A nanobody against a DCD domain-containing protein of Davidia involucrata

The most distinctive feature of this site is a tryptophan on a helix near the end of the target chain. It is large, aromatic and mostly greasy, yet its ring nitrogen can still form a hydrogen bond. The target is the DCD domain-containing protein from Davidia involucrata, and the sequence used may be one domain of it. The binder is a nanobody, a single antibody domain that grips mainly through three loops, CDR1, CDR2 and CDR3. Both the structures and the verdicts on binding here were computed by a model that judges predicted interfaces; none was measured in a laboratory.

Target sequence: MFRSRFTIRPKFHPWSTRFSMEYGEEENGIVGRFLEAGAIFMSNIATKSECFKRKLFGLPSAQANFVKHVKAGMLLFLFEFERRELYGVFRACSNGSMNIVPHAFSSSRKQFPAQVRFTLLRDCRPLYEHEFRDAIKNNYFSLKKFNFGLFENQVRKLMWFNFHEF
Starting nanobody: QVQLQESGGGLVQAGGSLRLSCAASGSTSDIMAMGWYRQAPGKQRELVAAIRSNGITKYANSVKGRFTISRDNAANTVYLQMNSLKPEDTAVYYCNVKQPSGLWGLVEYWGQGTQVTVSS

Predicted starting complex, target first:
Amino acid sequence: MFRSRFTIRPKFHPWSTRFSMEYGEEENGIVGRFLEAGAIFMSNIATKSECFKRKLFGLPSAQANFVKHVKAGMLLFLFEFERRELYGVFRACSNGSMNIVPHAFSSSRKQFPAQVRFTLLRDCRPLYEHEFRDAIKNNYFSLKKFNFGLFENQVRKLMWFNFHEF
Amino acid sequence: QVQLQESGGGLVQAGGSLRLSCAASGSTSDIMAMGWYRQAPGKQRELVAAIRSNGITKYANSVKGRFTISRDNAANTVYLQMNSLKPEDTAVYYCNVKQPSGLWGLVEYWGQGTQVTVSS
């Protein structure tokens, strides 16, 4: 059994594994959309405004493989890392690809060429980290850092916090 | 899929205390919220207190500072500590549990209700 894709802590890499490839083969109907994994994208306070203005999320080129697995229809969330707030709920309206809008986010010191277009599904108040942390606790690989790919159950829990008061 | 067992109700004098409990069994892994509602005769059922799976709580204004909701995650049990009870707290108290239903919806489970009577 080859688990050579694992690094020093190789037991879990949310959806860069070959099991994550199986999501896209069942895209059909409500179940297909619901069962597809979700994704978190990242911004700082400044680039968040550009994300919403352009209806575009972006990550550095190092994340190109991750972003290329994002398919139209997936649920997306935006993590603003300075305030550590999670914004939602969005839906991908393109597949992830490189340079959908060339030079987007160009006022930033970093470049974010790995991109996806989105639409807003529900304009929810942002979740603070103590509100969302438990839903994605298995994604954390340090105190402050976590993987951006979401399993179906994690998407469901995040959706609950955005859609249901109590 | 989820069964609820309530206990702890009864008759108590004003100023007294009671502790309600509700144990959930069955398919409990996806419980996202647990709580207590009450219904007095001739009134609508109202939220008393609720607790989310992430630990966040909500209380009706009429019970803040007097009632405390808590949860034992290992036992899937929610508790309502009711202190400084008043005659207006007299009602049937219902345990409520919520789980996701699909992406957008929910399913609720209700206890049978337990009577709390606060005498002057």

Residues are numbered sequentially along each chain as shown, not by an antibody scheme. The tryptophan is target W160. Around it lay target K157, M159, F161 and F163 on the same helix, and H164, E165 and F166 in the tail that follows. In the starting model, binder M32 and A33 (CDR1) and K98 and P100 (CDR3) all rested against W160. Binder R52 (CDR2) reached the tail, while L103 and W104 (CDR3) covered target L75, L121, M159 and F163. Each variant below was compared with the working design, meaning the best one so far.

1. After M32F, the binder was predicted to show a large loss in affinity relative to the working design. M32 sat in CDR1, where its flexible, greasy side chain lay against target K157, W160 and F161. With phenylalanine there, the model could not settle on a placement, so no new contacts can be read with trust. A stiff aromatic ring may simply have fitted this spot less well than a pliable chain. The starting nanobody remained the working design.

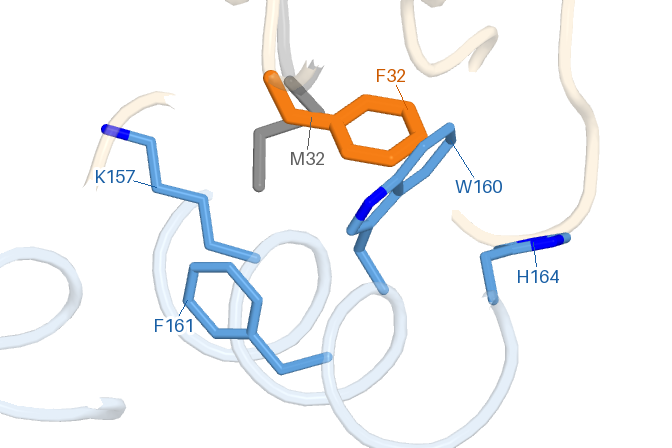
M32F laid onto the earlier design's pose, with the old side chain in gray, the new one in orange and target K157, W160, F161 and H164 in blue. Each close-up shows one of several predicted models, with close polar atoms joined by dashes; the text goes by what most predictions agree on, which may be fewer bonds.

2. Carrying R52D, the binder was probably weaker than the working design, by the model's estimate. R52, in CDR2, hydrogen-bonded through its side chain to the backbone of target H164 and E165 and lay against F161 and F166, despite sitting near the like-charged R125. Aspartate might have been expected to suit R125 better, but no reliable placement emerged. The likely cost was the long arginine side chain, which aspartate is too short to replace. The replacement was not kept.

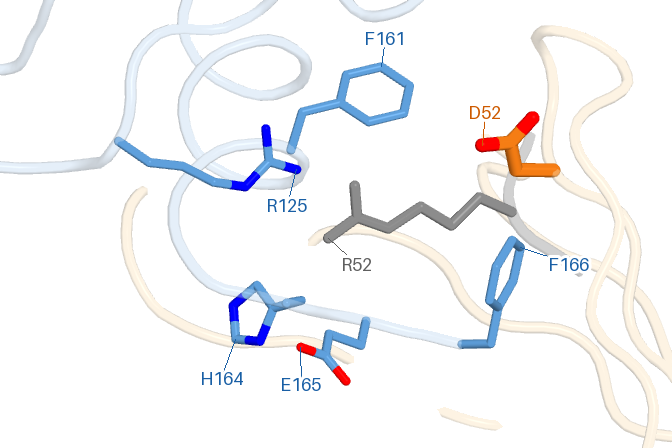
R52D beside target R125, F161, H164, E165 and F166.

3. Next came A33T. Predicted call: no real change in binding. A33, in CDR1, made a small greasy contact with target W160. Threonine instead hydrogen-bonded to W160 and also touched F166. On paper that is a richer set of contacts, yet it brought no predicted benefit, a reminder that an added hydrogen bond does not always pay. The working design kept its alanine.

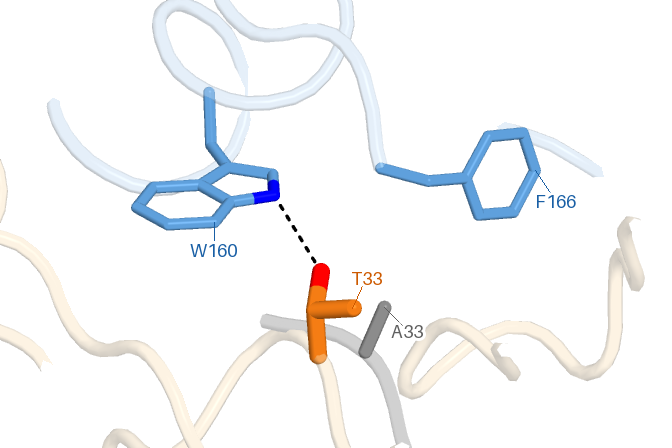
A33T beside target W160 and F166.

4. After S53K, the binder was predicted to show a large loss in affinity relative to the working design. S53 was a small CDR2 residue that only grazed target F161. Lysine is much longer and carries a positive charge, and with it the model found no dependable arrangement. Bulk and charge next to an aromatic ring were plausibly unwelcome where a small side chain had sat without trouble. Serine stayed.

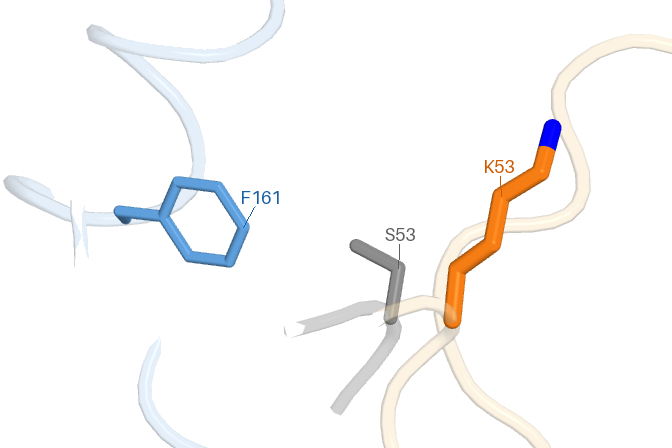
S53K beside target F161.

5. Carrying G102M, the binder was probably weaker than the working design, again only as a prediction. G102 lay in CDR3 and came just within reach of target R156. Having no side chain, it contributed little contact of its own. Methionine added a long greasy chain, and the predicted placement became unreliable. A likely reading is that the loop had little room for bulk here. The working design was unchanged.

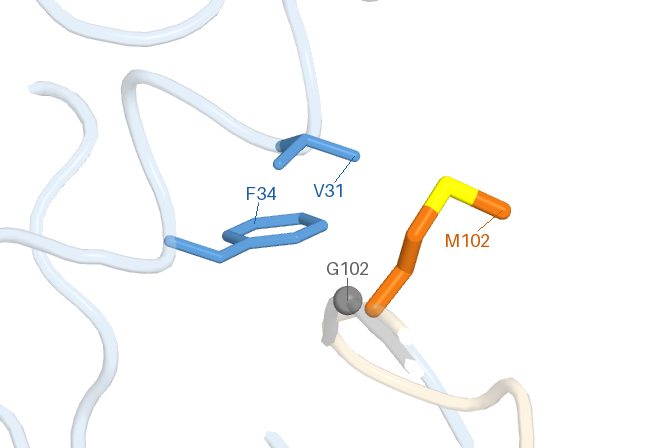
G102M beside target V31 and F34.

6. Next came R52V. Predicted call: reduced binding. The starting arginine was the same one described above, bonded to the backbone of target H164 and E165 and resting on F161 and F166. Valine removed the positive charge near target R125, but it also removed any side-chain hydrogen bonding, and no trustworthy placement resulted. Together with R52D, this suggests that relieving the like charge mattered less than keeping arginine's long, polar reach. R52 was retained.

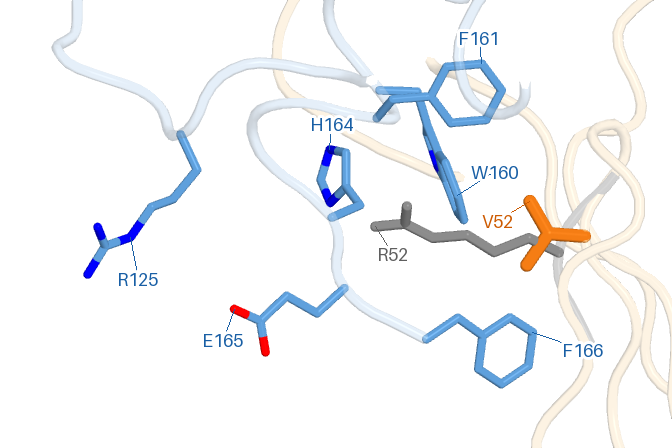
R52V beside target R125, W160, F161, H164, E165 and F166.

7. After M32Y, the binder was predicted to show a large loss in affinity relative to the working design. This was the CDR1 methionine that lay against target K157, W160 and F161. Tyrosine offered a ring plus a hydroxyl group, and once more the model reached no firm placement. Since phenylalanine had fared equally badly, the hydroxyl was probably not the main problem; the bulky, rigid ring is the feature both variants shared. M32 stayed in place.

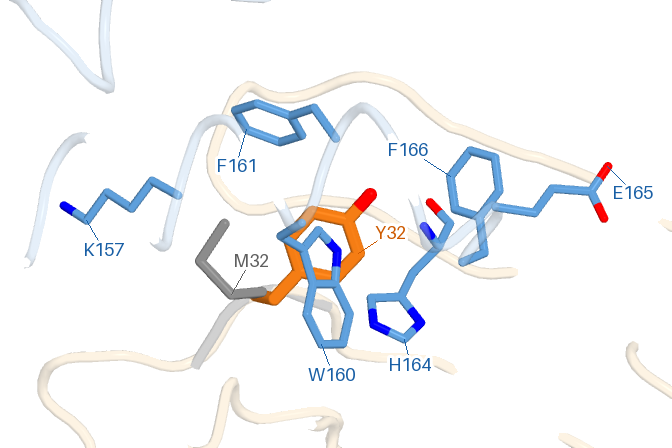
M32Y laid onto the earlier design's pose, with target K157, W160, F161, H164, E165 and F166.

8. Carrying G102R, the binder was probably weaker than the working design, according to the model. The CDR3 glycine had only brushed target R156, and arginine brought both length and a positive charge close to that positive residue. No confident arrangement was found. Repulsion might have contributed, but uncharged methionine had also been predicted to weaken binding, so size is the explanation that covers both. Glycine was kept.

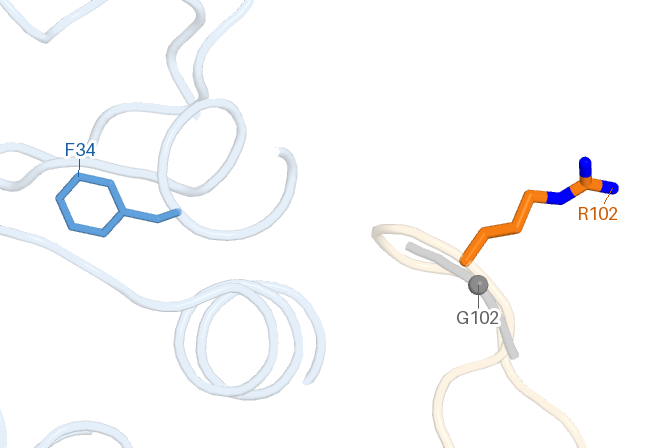
G102R beside target F34.

9. Next came W104Y. Predicted call: enhanced binding. W104 sat in CDR3 against target L121, M159 and F163, while its backbone hydrogen-bonded to H164. Tyrosine kept the contacts with M159 and F163 and the backbone bond, but lost the one with L121. The listed contacts therefore do not explain the gain. One possibility is that a smaller aromatic ring with a polar end suited this mixed surface better. W104Y was carried forward, and the nanobody with Y104 became the working design.

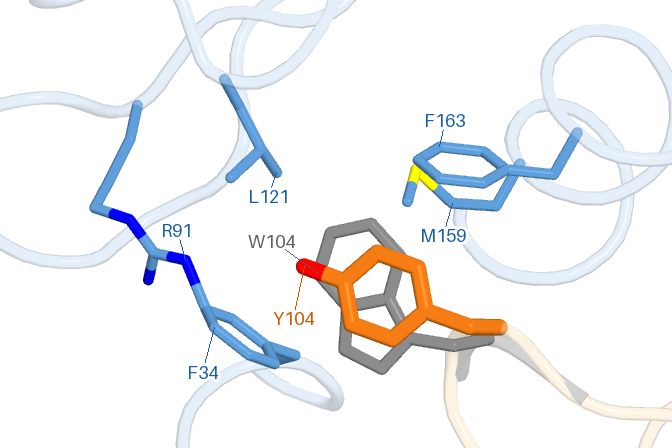
W104Y beside target F34, R91, L121, M159 and F163.

10. After L103E, the binder was predicted to show a large loss in affinity relative to the working design. L103, the CDR3 neighbor of Y104, rested on target L75 and M159, two greasy side chains. Glutamate is negatively charged and prefers water, so burying it against them was probably costly. The model gave no reliable placement for this variant. Leucine remained.

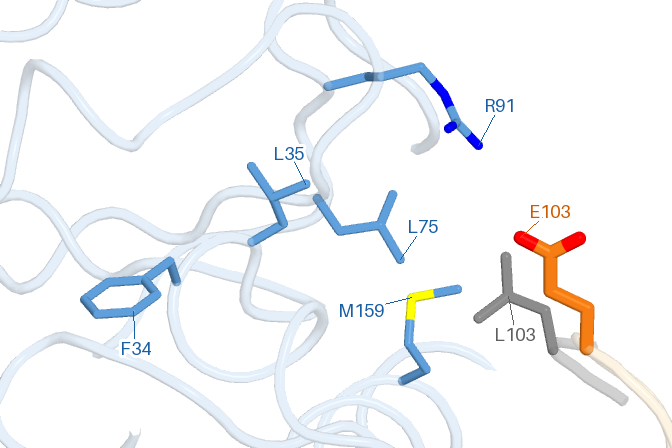
L103E beside target F34, L35, L75, R91 and M159.

11. Carrying G105T, the binder was probably weaker than the working design, as far as the model could tell. G105, also in CDR3, made only slight contact with target W160 and H164. Threonine kept a faint touch on H164 and lost the one on W160. That is a small change for a clear predicted loss, and the contacts alone do not account for it. The glycine was left as it was.

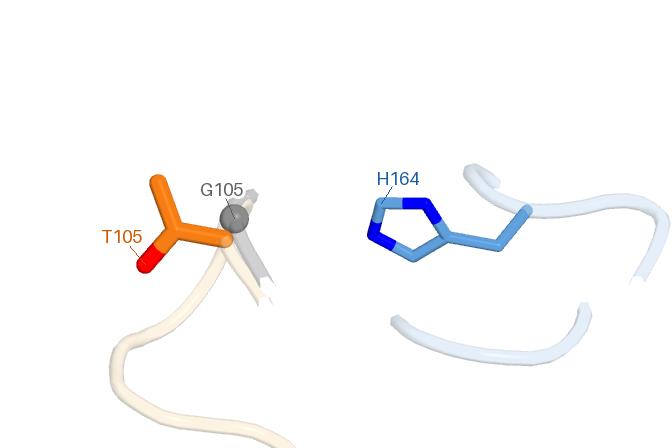
G105T beside target H164.

12. Next came L106Q. Predicted call: strongly enhanced binding. L106, near the end of CDR3, had made greasy contact with target W160 and H164. Glutamine stayed against H164 and hydrogen-bonded to W160. Elsewhere, binder A33 now touched W160 and Y104 hydrogen-bonded to target R91, while I56 in CDR2 lost its contact with F166. A polar side chain probably suited this spot because it could satisfy the polar part of the tryptophan, which leucine could not. L106Q joined W104Y in the working design.

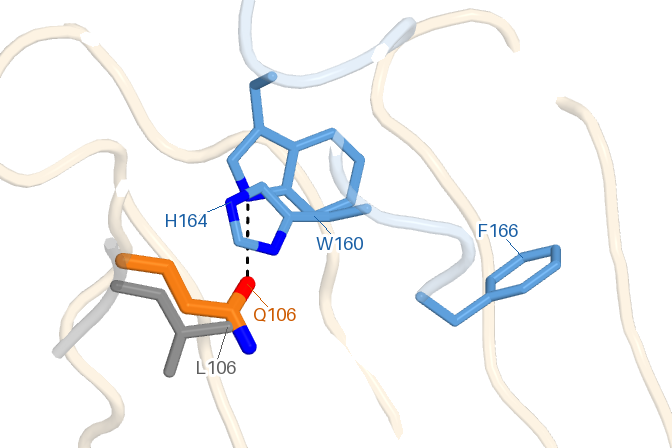
L106Q beside target W160, H164 and F166.

13. After G105F, the binder was predicted to show parity in affinity with the working design. G105 had only skimmed target W160 and H164, and phenylalanine did little more than skim H164. Further away, binder I56 regained contact with target F166, while R52 lost its hydrogen bond to the backbone of E165. These shifts may have offset each other. Threonine had been predicted to weaken binding here, though in the design before L106Q, so size alone does not sort good from bad at this position. Glycine was kept.

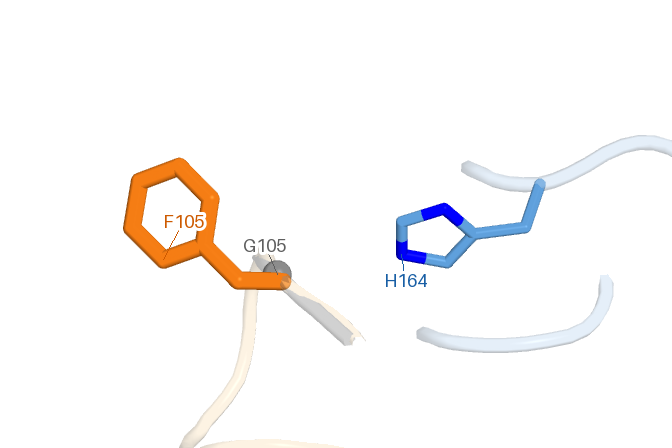
G105F beside target H164.

14. Carrying K58G, the binder was probably no different from the working design in predicted strength. K58, at the far end of CDR2, lay against target F166. Glycine has no side chain, so that contact shrank to a light touch, and the salt bridge between binder D30 and target R156 also disappeared. The prediction barely moved, suggesting that neither contact carried much weight. The lysine was retained.

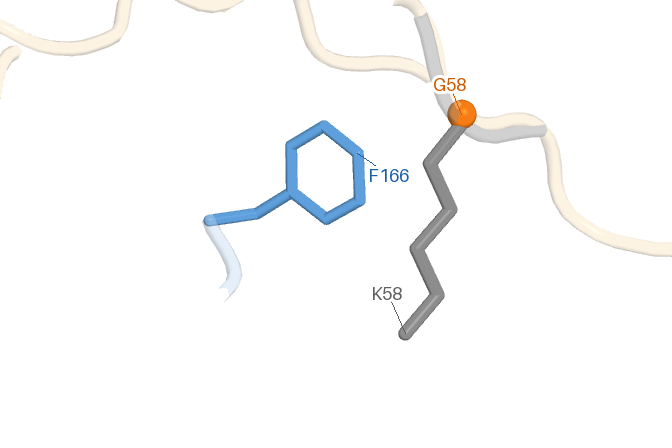
K58G, with the old binder laid onto the new pose, beside target F166.

15. Next came D30Q. Predicted call: no real change in binding. D30, in CDR1, formed a salt bridge with target R156. Glutamine is uncharged and could not, but it lay against target N153 and K157 instead. Binder R52 also lost its bond to the backbone of E165. The new contacts perhaps made up for the lost charge pairing. Aspartate stayed.

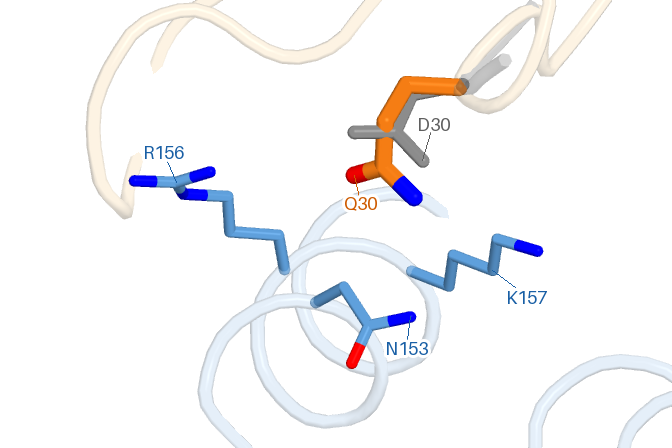
D30Q beside target N153, R156 and K157.

16. After V107I, the binder was predicted to show parity in affinity with the working design. V107 sat at the end of CDR3 and had no lasting contact with the target; neither did isoleucine. The two side chains are both greasy and differ little in size, so an unchanged prediction is what one would expect of a position facing away from the interface. Valine was kept.

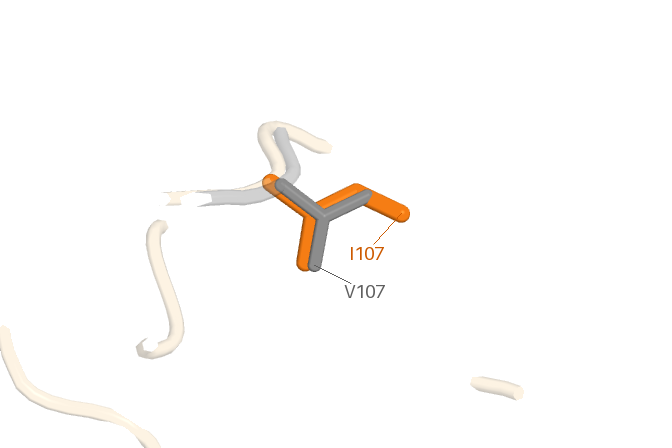
V107I, with no target residue close enough to be drawn.

17. Carrying D30W, the binder was probably no different from the working design, on the model's reckoning. Tryptophan gave up the salt bridge with target R156 but spread over N153, R156 and K157. Binder R52 gained a salt bridge with target E131 and lost its bond to the backbone of E165. As with glutamine, broader contact seems to have replaced the charge pairing without improving on it. D30 remained.

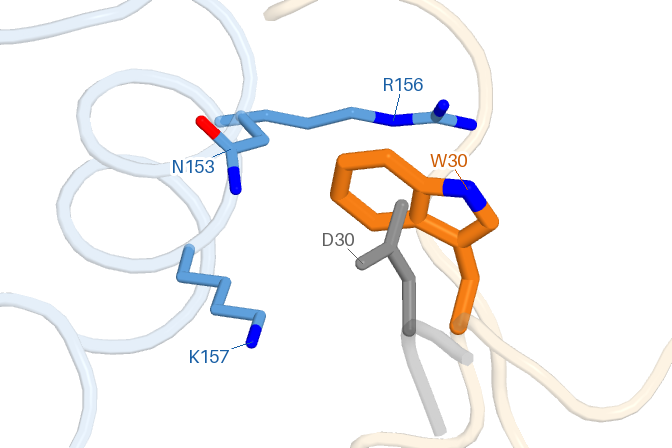
D30W beside target N153, R156 and K157.

18. Next came N54K. Predicted call: no real change in binding. N54, in CDR2, hydrogen-bonded to the backbone of target E131 and rested on E131 and F161. Lysine held no lasting contact with the target. Meanwhile, binder D30 turned to a salt bridge with target K157, and A33 touched F166. Those gains may have covered the loss. Asparagine stayed.

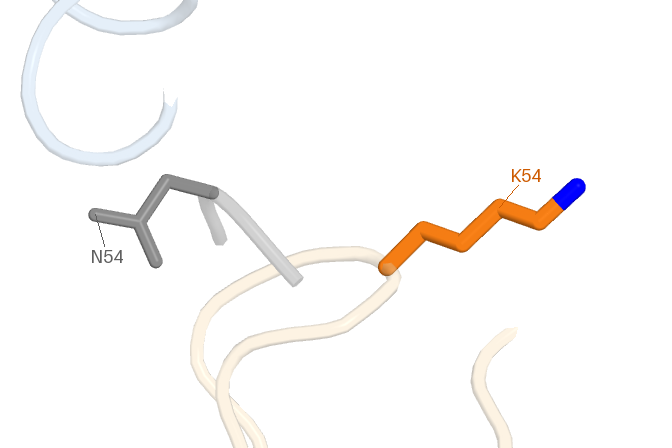
N54K, with the old binder laid onto the new pose and no target residue close enough to be drawn.

The best design overall was therefore the starting nanobody carrying W104Y/L106Q. It was predicted to bind far better than the start, with moderate confidence in its modelled interface.

Final nanobody: QVQLQESGGGLVQAGGSLRLSCAASGSTSDIMAMGWYRQAPGKQRELVAAIRSNGITKYANSVKGRFTISRDNAANTVYLQMNSLKPEDTAVYYCNVKQPSGLYGQVEYWGQGTQVTVSS

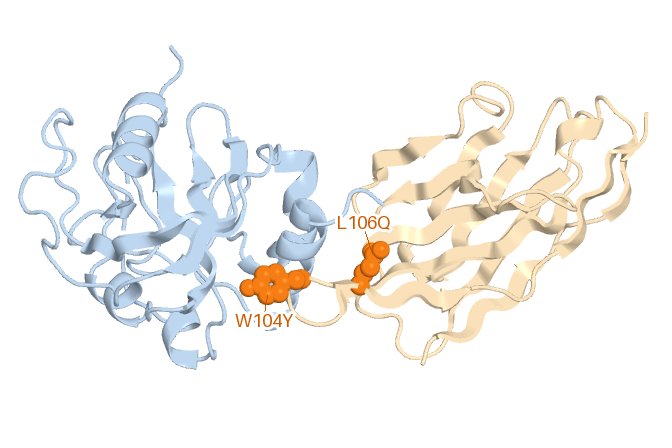
The whole final complex, with the target in pale blue, the binder in pale orange and the side chains that differ from the start shown as orange spheres.

What does this target seem to want from a binder? The predictions favor a CDR3 that treats W160 and its surroundings as a mixed surface, partly greasy and partly polar. At position 106, that meant a polar side chain able to hydrogen-bond to W160, with glutamine much preferred to leucine. At 104, tyrosine was preferred to tryptophan, for reasons the contacts leave open. At 103, a greasy side chain belongs against L75 and M159, and a negative charge should be avoided.

In CDR1, position 32 favored flexible methionine over either aromatic ring. In CDR2, position 52 favored arginine, whose long side chain can bond to the backbone of the target's tail; both a short acid and a small greasy residue were predicted to be worse. Positions 53 and 102 are best left small, since the long side chains tried there were expected to weaken binding. Position 105 gave mixed signals, so glycine is the cautious choice.

Positions 30, 33, 54, 58 and 107 tolerated the replacements tried, which makes them less promising places to look for large gains, though other side chains remain untested. The broader lesson is to match the chemistry at the center of the site first, and to remember that one more contact in a model is not by itself a stronger predicted binder.